# Side-chain swaps in a minibinder against FlbT

Target, the flagellum biosynthesis repressor FlbT from Alphaproteobacteria: MALKLSLKPGEKFVVNGAVIANGDRRSSLVIQNKVSILREKDIMRQEDVNTPARRIYFPIMLCYLDPDSRAKYIEEFMTRMTEFMSVVEDPEAKARCIEISADVMNSNYYRALMTCKKLFDYEKKRLEYVP

Starting binder, 85 residues: SAIDILKFFLKILESMDKQGSGGASEEYEVVFNDYVLRALLKFTGSKDKKKKAIIRKKIKSASTASRRRKLLKKFAKELLQQVSQ

Computed backbone of the complex, before any changes:
């Protein structure tokens, strides 16, 4: 139930839509109930949405952080996921896409984001292979 | 490809059936079902106006989300068989 956070000086995170910045010292917080939370390293900026997998990640992140507009973000997610699925051939990447879609379906947005990061690894592997 | 997209839709629709009434969010079901319908109409092609009209009419007449999902699954399976040949 409880989530322990160790925060670096100046580290930011979003909890239930509020942006919180840690002070000048390392701190430890315990969140005692279920919340929507995302660490700074997992917050994607719009200018970094430059690969097919990132185009899937971004709308999921917005579903998690901005629930009032979820219908719009789910529409974008479906568009980007079907674009990705139309070109992906690797069975493991396809399996991750099914997992991501199931998690989005069940509003498990944080888990969907973590699975989507595995698609980033897939994309990196393909780019390194191209002669 | 249309084949990969249709297979993807079928797996998601089957997952919704396994989740039962407490699984999928209402927001997701509404958006997803609409997206699948639009894709089915696109994949059916511009020449088959009668088939498109039948699909639209049957989906519009579905009284529940569960019935709509079953119809979308049926149409997706039929189209998948056609485009696989």

The site was a mostly helical face of FlbT, with nonpolar I74, M78, M85, I98 and M105 alongside polar E75, T79, T82 and N106. The binder met it with its first two helices and nearby loops. All structures, and every gain, loss or tie described here, were computed rather than measured. Each mutant was made from and compared with the template, the best design up to that point.

## 1. Q19W/V31F

Q19W/V31F ranked far worse than the starting design. Binder Q19 had hydrogen-bonded to target N106, and V31 had rested against target A71, I74 and E75. The mutant had no reliable docking. Two bulky rings may have crowded the interface, though neither swap was tested alone.

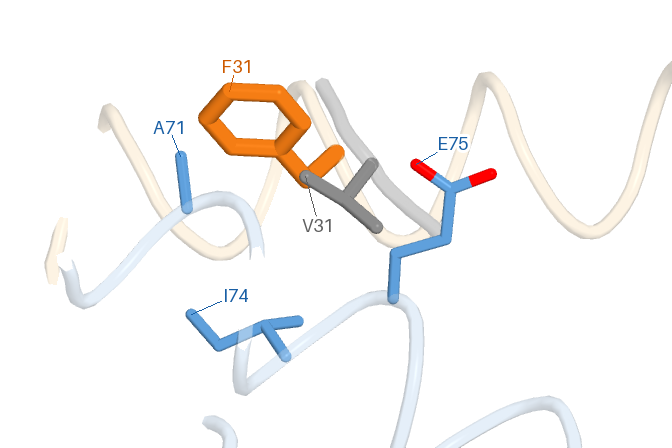
V31F beside target A71, I74 and E75, with the old side chain gray, the new one orange and target residues blue. In every panel, a dashed line is a polar contact in that particular model; the description keeps to bonds found in a majority of the models.

## 2. G22P/D34R

G22P/D34R was more likely to bind, by the model. In helix 2, binder D34 had held a negative charge near target E75, whereas R34 formed a salt bridge with it, replacing the one from binder R38. Loop position 22 had no lasting target contact before or after. Relief of charge repulsion was the likeliest explanation, although proline may also have stiffened the loop. Both swaps entered the template.

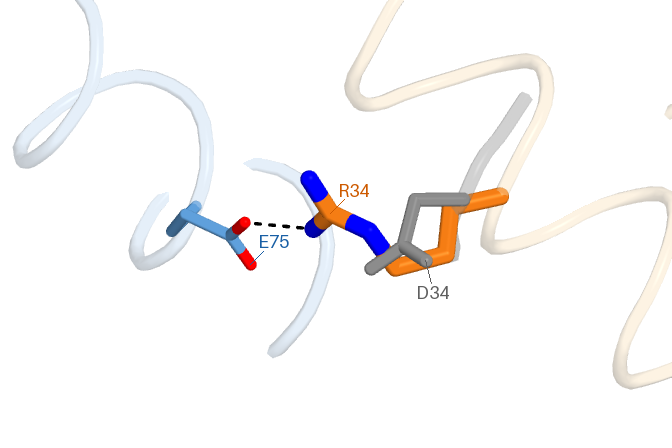
D34R beside target E75.

## 3. A24Y/E27L

Predicted affinity was much lower for A24Y/E27L, and no dependable complex emerged. Binder A24, in the loop, had lain against target M105, while E27 in helix 2 had grazed target R70, A71 and I74. Tyrosine may have been too large, or the charge near R70 may have been missed.

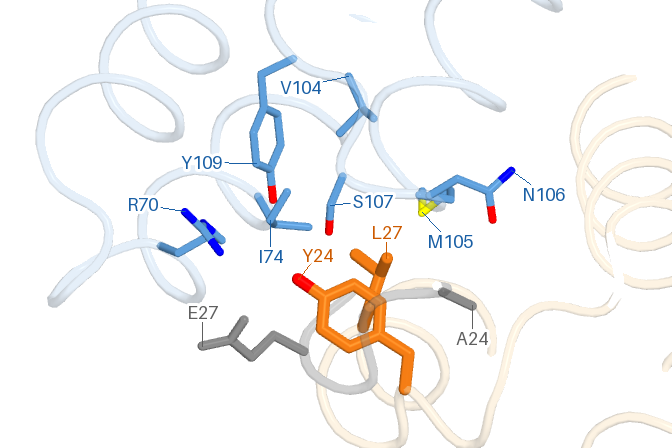
E27L and A24Y with target residues including R70, I74, M105 and N106.

## 4. F8Y/Y35Q

F8Y/Y35Q scored below the template. In helix 1, binder Y8 kept phenylalanine's contacts with target M81, M85 and I98, lost C97 and hydrogen-bonded to S101. In helix 2, Q35 still met target M78 but lacked tyrosine's hydrogen bonds to E75 and T79. The new bond at position 8 apparently did not offset the losses.

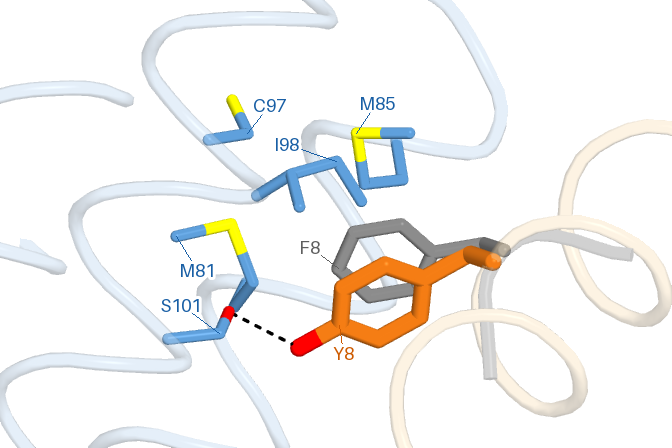
F8Y among target M81, M85, C97, I98 and S101.

## 5. F9D/G23L/Y35T

F9D/G23L/Y35T was far less likely to bind, by the model, which could not place it with confidence. Binder F9 and Y35 had both covered target M78, and loop residue G23 had brushed target N106 and S107. Replacing both rings with short polar side chains, one charged, probably left M78 poorly covered, though G23L could have contributed.

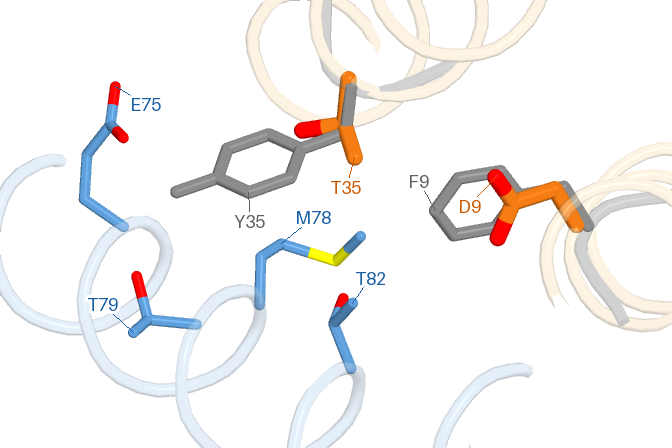
Y35T and F9D, overlaid on the template's pose, near target E75, M78, T79 and T82.

## 6. K11M

K11M ranked worse. Methionine lay against target I98 just as the helix 1 lysine had, and binder Q19 regained a hydrogen bond to target N106. These contacts did not explain the drop. Lysine may have suited the position by offering both a nonpolar stem and a charged tip.

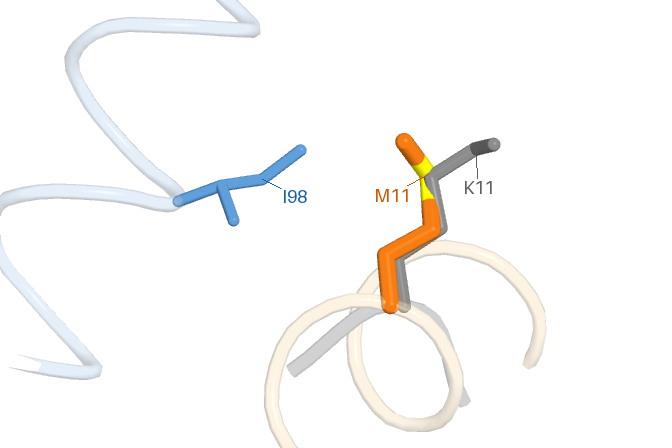
K11M next to target I98.

## 7. F8I/F9Y/E27D

Predicted affinity fell with F8I/F9Y/E27D. Binder F8 had reached target M81, M85, C97 and I98, but I8 met only M85. Y9 stayed on target M78 and added a hydrogen bond to T82, while D27 remained as peripheral as E27. Thinner packing at position 8 was a plausible cause, though it was not isolated.

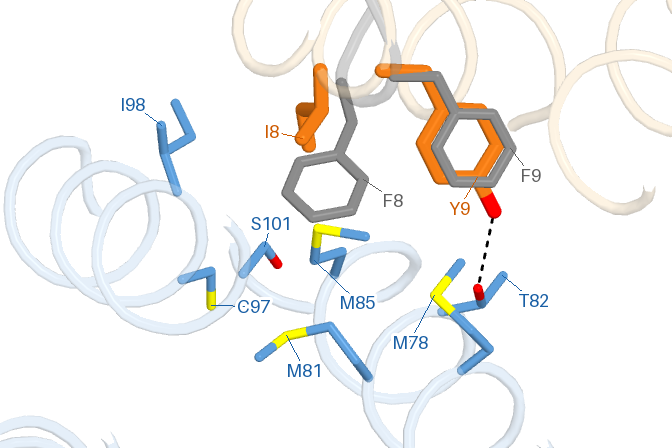
F8I and F9Y with target residues including M78, M81, T82, M85 and I98.

## 8. F8L/L13M/S21A

F8L/L13M/S21A scored above the template. Binder L8 gave up target M81 and C97 but kept M85 and I98 and reached K94, while neighboring F9 gained M85. Position 13 had no consistent target contact either way. In the loop, A21 lost serine's hydrogen bond to target N106, and Q19 made one instead. Leucine, branching farther from the backbone than isoleucine, may have fitted this patch better, but the credit could not be divided. All three swaps were carried forward.

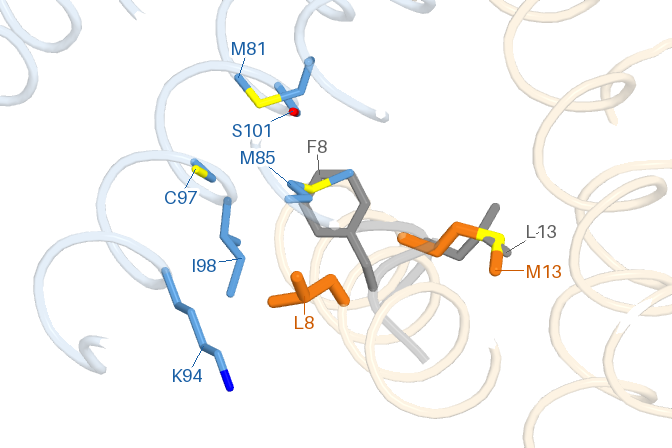
F8L and L13M with target residues including M81, M85, K94 and I98.

## 9. A24I/Y35H/I59V

A24I/Y35H/I59V was less likely to bind, by the model. Binder I24 met target M105 as alanine had, and position 59 in helix 3 stayed out of the interface. H35 kept target M78 but lost tyrosine's packing against T79 and T82 and its hydrogen bond to T79. The smaller ring's shorter reach seemed the most likely cause.

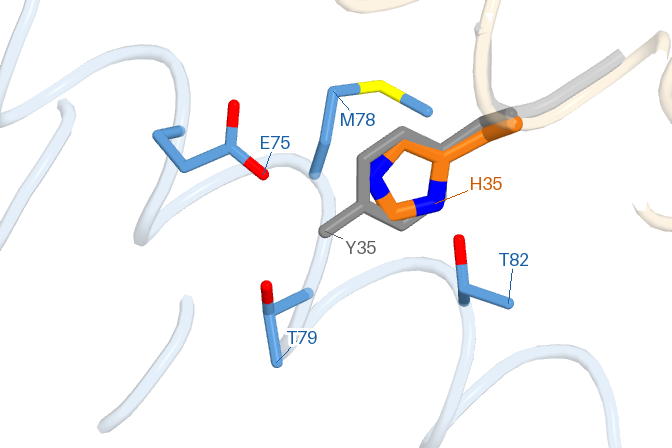
Y35H near target E75, M78, T79 and T82.

## 10. Y28F

Y28F ranked better and became the template. In binder helix 2, both rings lay against target I74, F77, M78, V104 and M105, so the contacts offered no explanation. With the ring held among these nonpolar residues, shedding an unpaired hydroxyl may have helped.

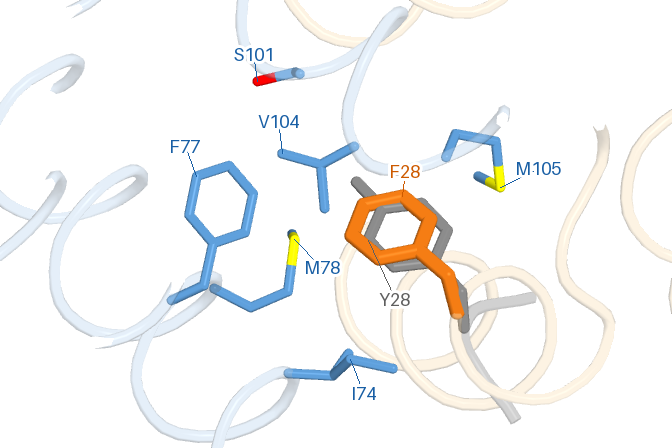
Y28F among target I74, F77, M78, S101, V104 and M105.

## 11. F9Y/A24Q

F9Y/A24Q scored about level with the template and was not kept. Binder Y9 retained target M85 and traded packing on M78 for a hydrogen bond to T82, perhaps an even exchange. Q24, like alanine, only skimmed target M105 and N106. A new hydrogen bond from the binder's G23 backbone to target S107 brought no evident net gain.

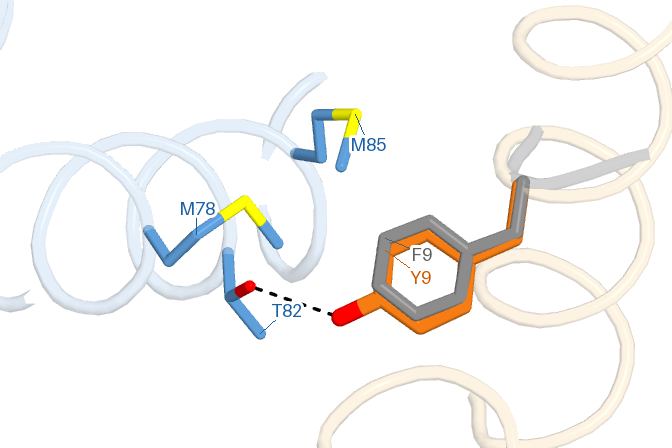
F9Y beside target M78, T82 and M85.

## 12. Y35Q

Y35Q alone gave a much lower predicted affinity, with no trustworthy binding pose. Binder Y35 had lain across target M78 and T79 and hydrogen-bonded to T79. Glutamine could also form hydrogen bonds, but apparently could not replace a broad ring with a hydroxyl at its far end. This supported a role for position 35 in the declines of mutants 4, 5 and 9.

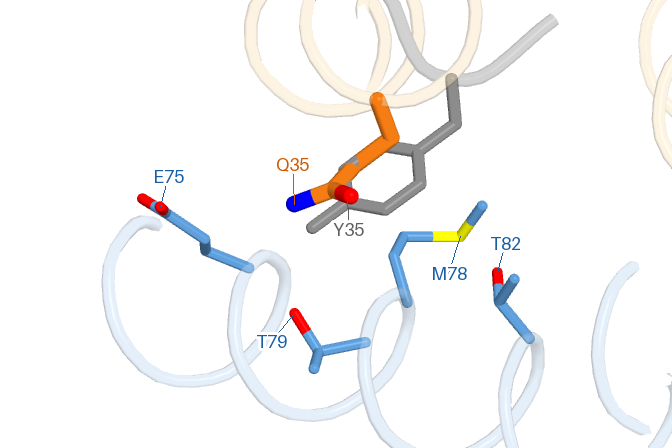
Y35Q near target E75, M78, T79 and T82.

## 13. A24Q

A24Q left the ranking essentially unchanged, and the template stood. Either side chain made only glancing contact with target M105 and N106. Taken with mutant 11, this suggested that F9Y was also close to neutral.

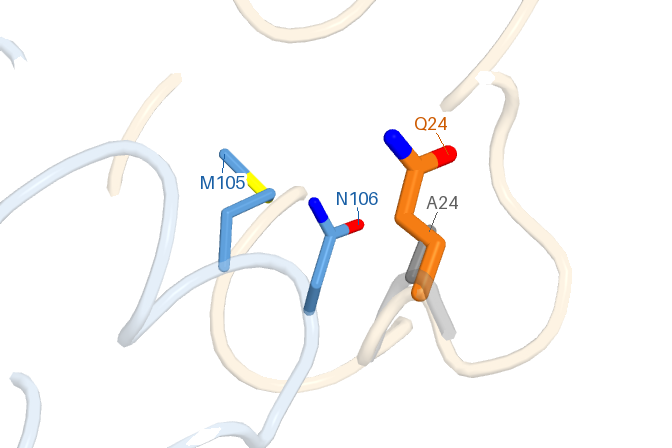
A24Q beside target M105 and N106.

## 14. I12V/R69F

I12V/R69F scored below the template, and the binder shifted on the target. In helix 1, V12 kept target S101 but exchanged I98 for A102 and M105. In helix 4, F69 lost arginine's faint contact with target M105. Binder I5 also slid from target M85 and S86 to T82. The shorter valine may have let helix 1 settle less favorably, but R69F could not be ruled out.

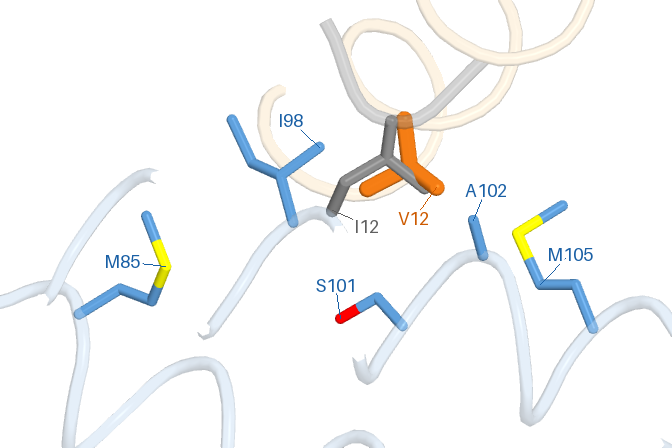
I12V among target M85, I98, S101, A102 and M105.

## 15. I5V/F28E

Predicted affinity was higher for I5V/F28E. Binder V5 kept isoleucine's contacts with target M85 and S86. E28 abandoned most of the ring's nonpolar partners and lay against target R70 and I74. Backbone hydrogen bonding to target M105 passed from binder S25 to A24, and the S1 backbone bonded to target S86.

Glutamate may have suited the positive charge of R70, although no salt bridge appeared. The ring at position 28 was dispensable in this combination, but neither swap could be credited alone. Both joined the template.

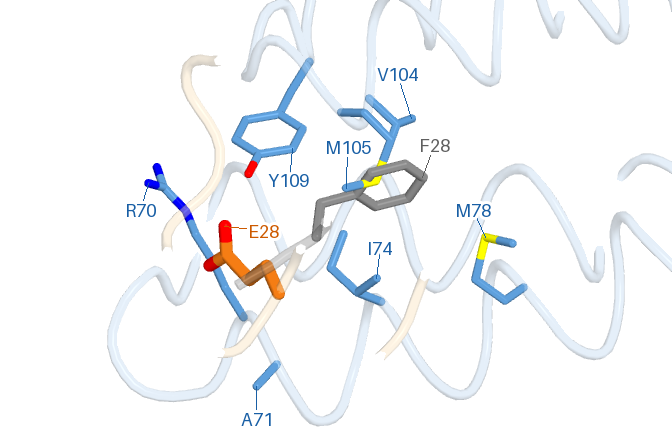
F28E with target residues including R70, I74, M78 and M105.

## 16. E29A

E29A made no appreciable difference to predicted affinity and was not adopted. This helix 2 position of the binder hardly reached target M105 with either side chain, so there was probably little to lose.

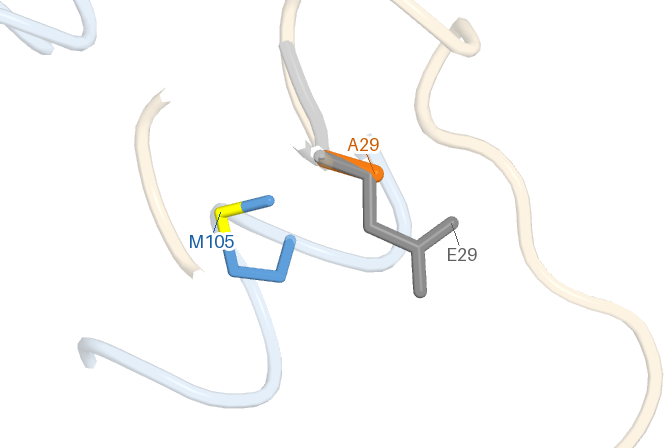
E29A near target M105.

## The final design

Mutant 15 was the best overall, ranking far better than the start with a confidently predicted interface. Its net swaps were I5V/F8L/L13M/S21A/G22P/Y28E/D34R.

Final binder: SAIDVLKLFLKIMESMDKQGAPGASEEEEVVFNRYVLRALLKFTGSKDKKKKAIIRKKIKSASTASRRRKLLKKFAKELLQQVSQ

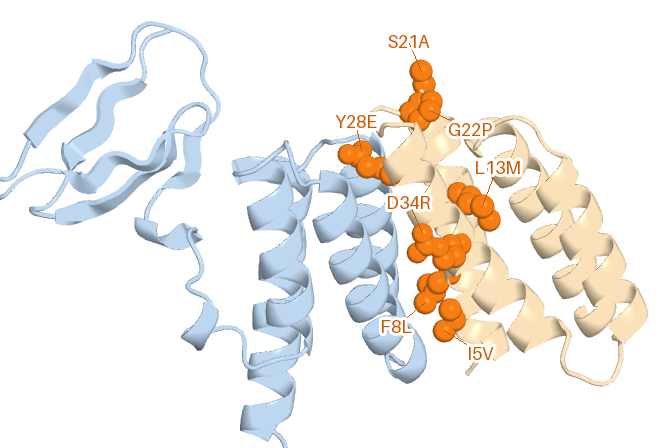
The whole final complex, with FlbT pale blue, the binder pale orange and side chains that differed from the start as orange spheres.

## What FlbT wanted from a binder

Along binder helix 1, the predictions favored nonpolar side chains over target M78, M85 and I98: valine at 5, leucine at 8, phenylalanine or tyrosine at 9 and isoleucine at 12, with M16 covering target A102 and M105. Lysine was preferred to methionine at 11. Binder Q19 and the loop backbone supplied hydrogen bonds to target N106 and M105, and position 24 accepted alanine or glutamine.

In helix 2, the clearest predicted requirement was Y35, which covered target M78 and hydrogen-bonded to E75 and T79. Binder V31 and F32 completed the packing over target I74, M78 and M105. The favored designs also placed complementary charges nearby, with R34 facing target E75 and E28 beside target R70, although each arrived with another swap.

The predictions argued most firmly against shrinking Y35. On the weaker evidence of combined swaps, they also disfavored an acid at 9 or 34, isoleucine at 8, valine at 12 and bulky rings at 19, 24 or 31.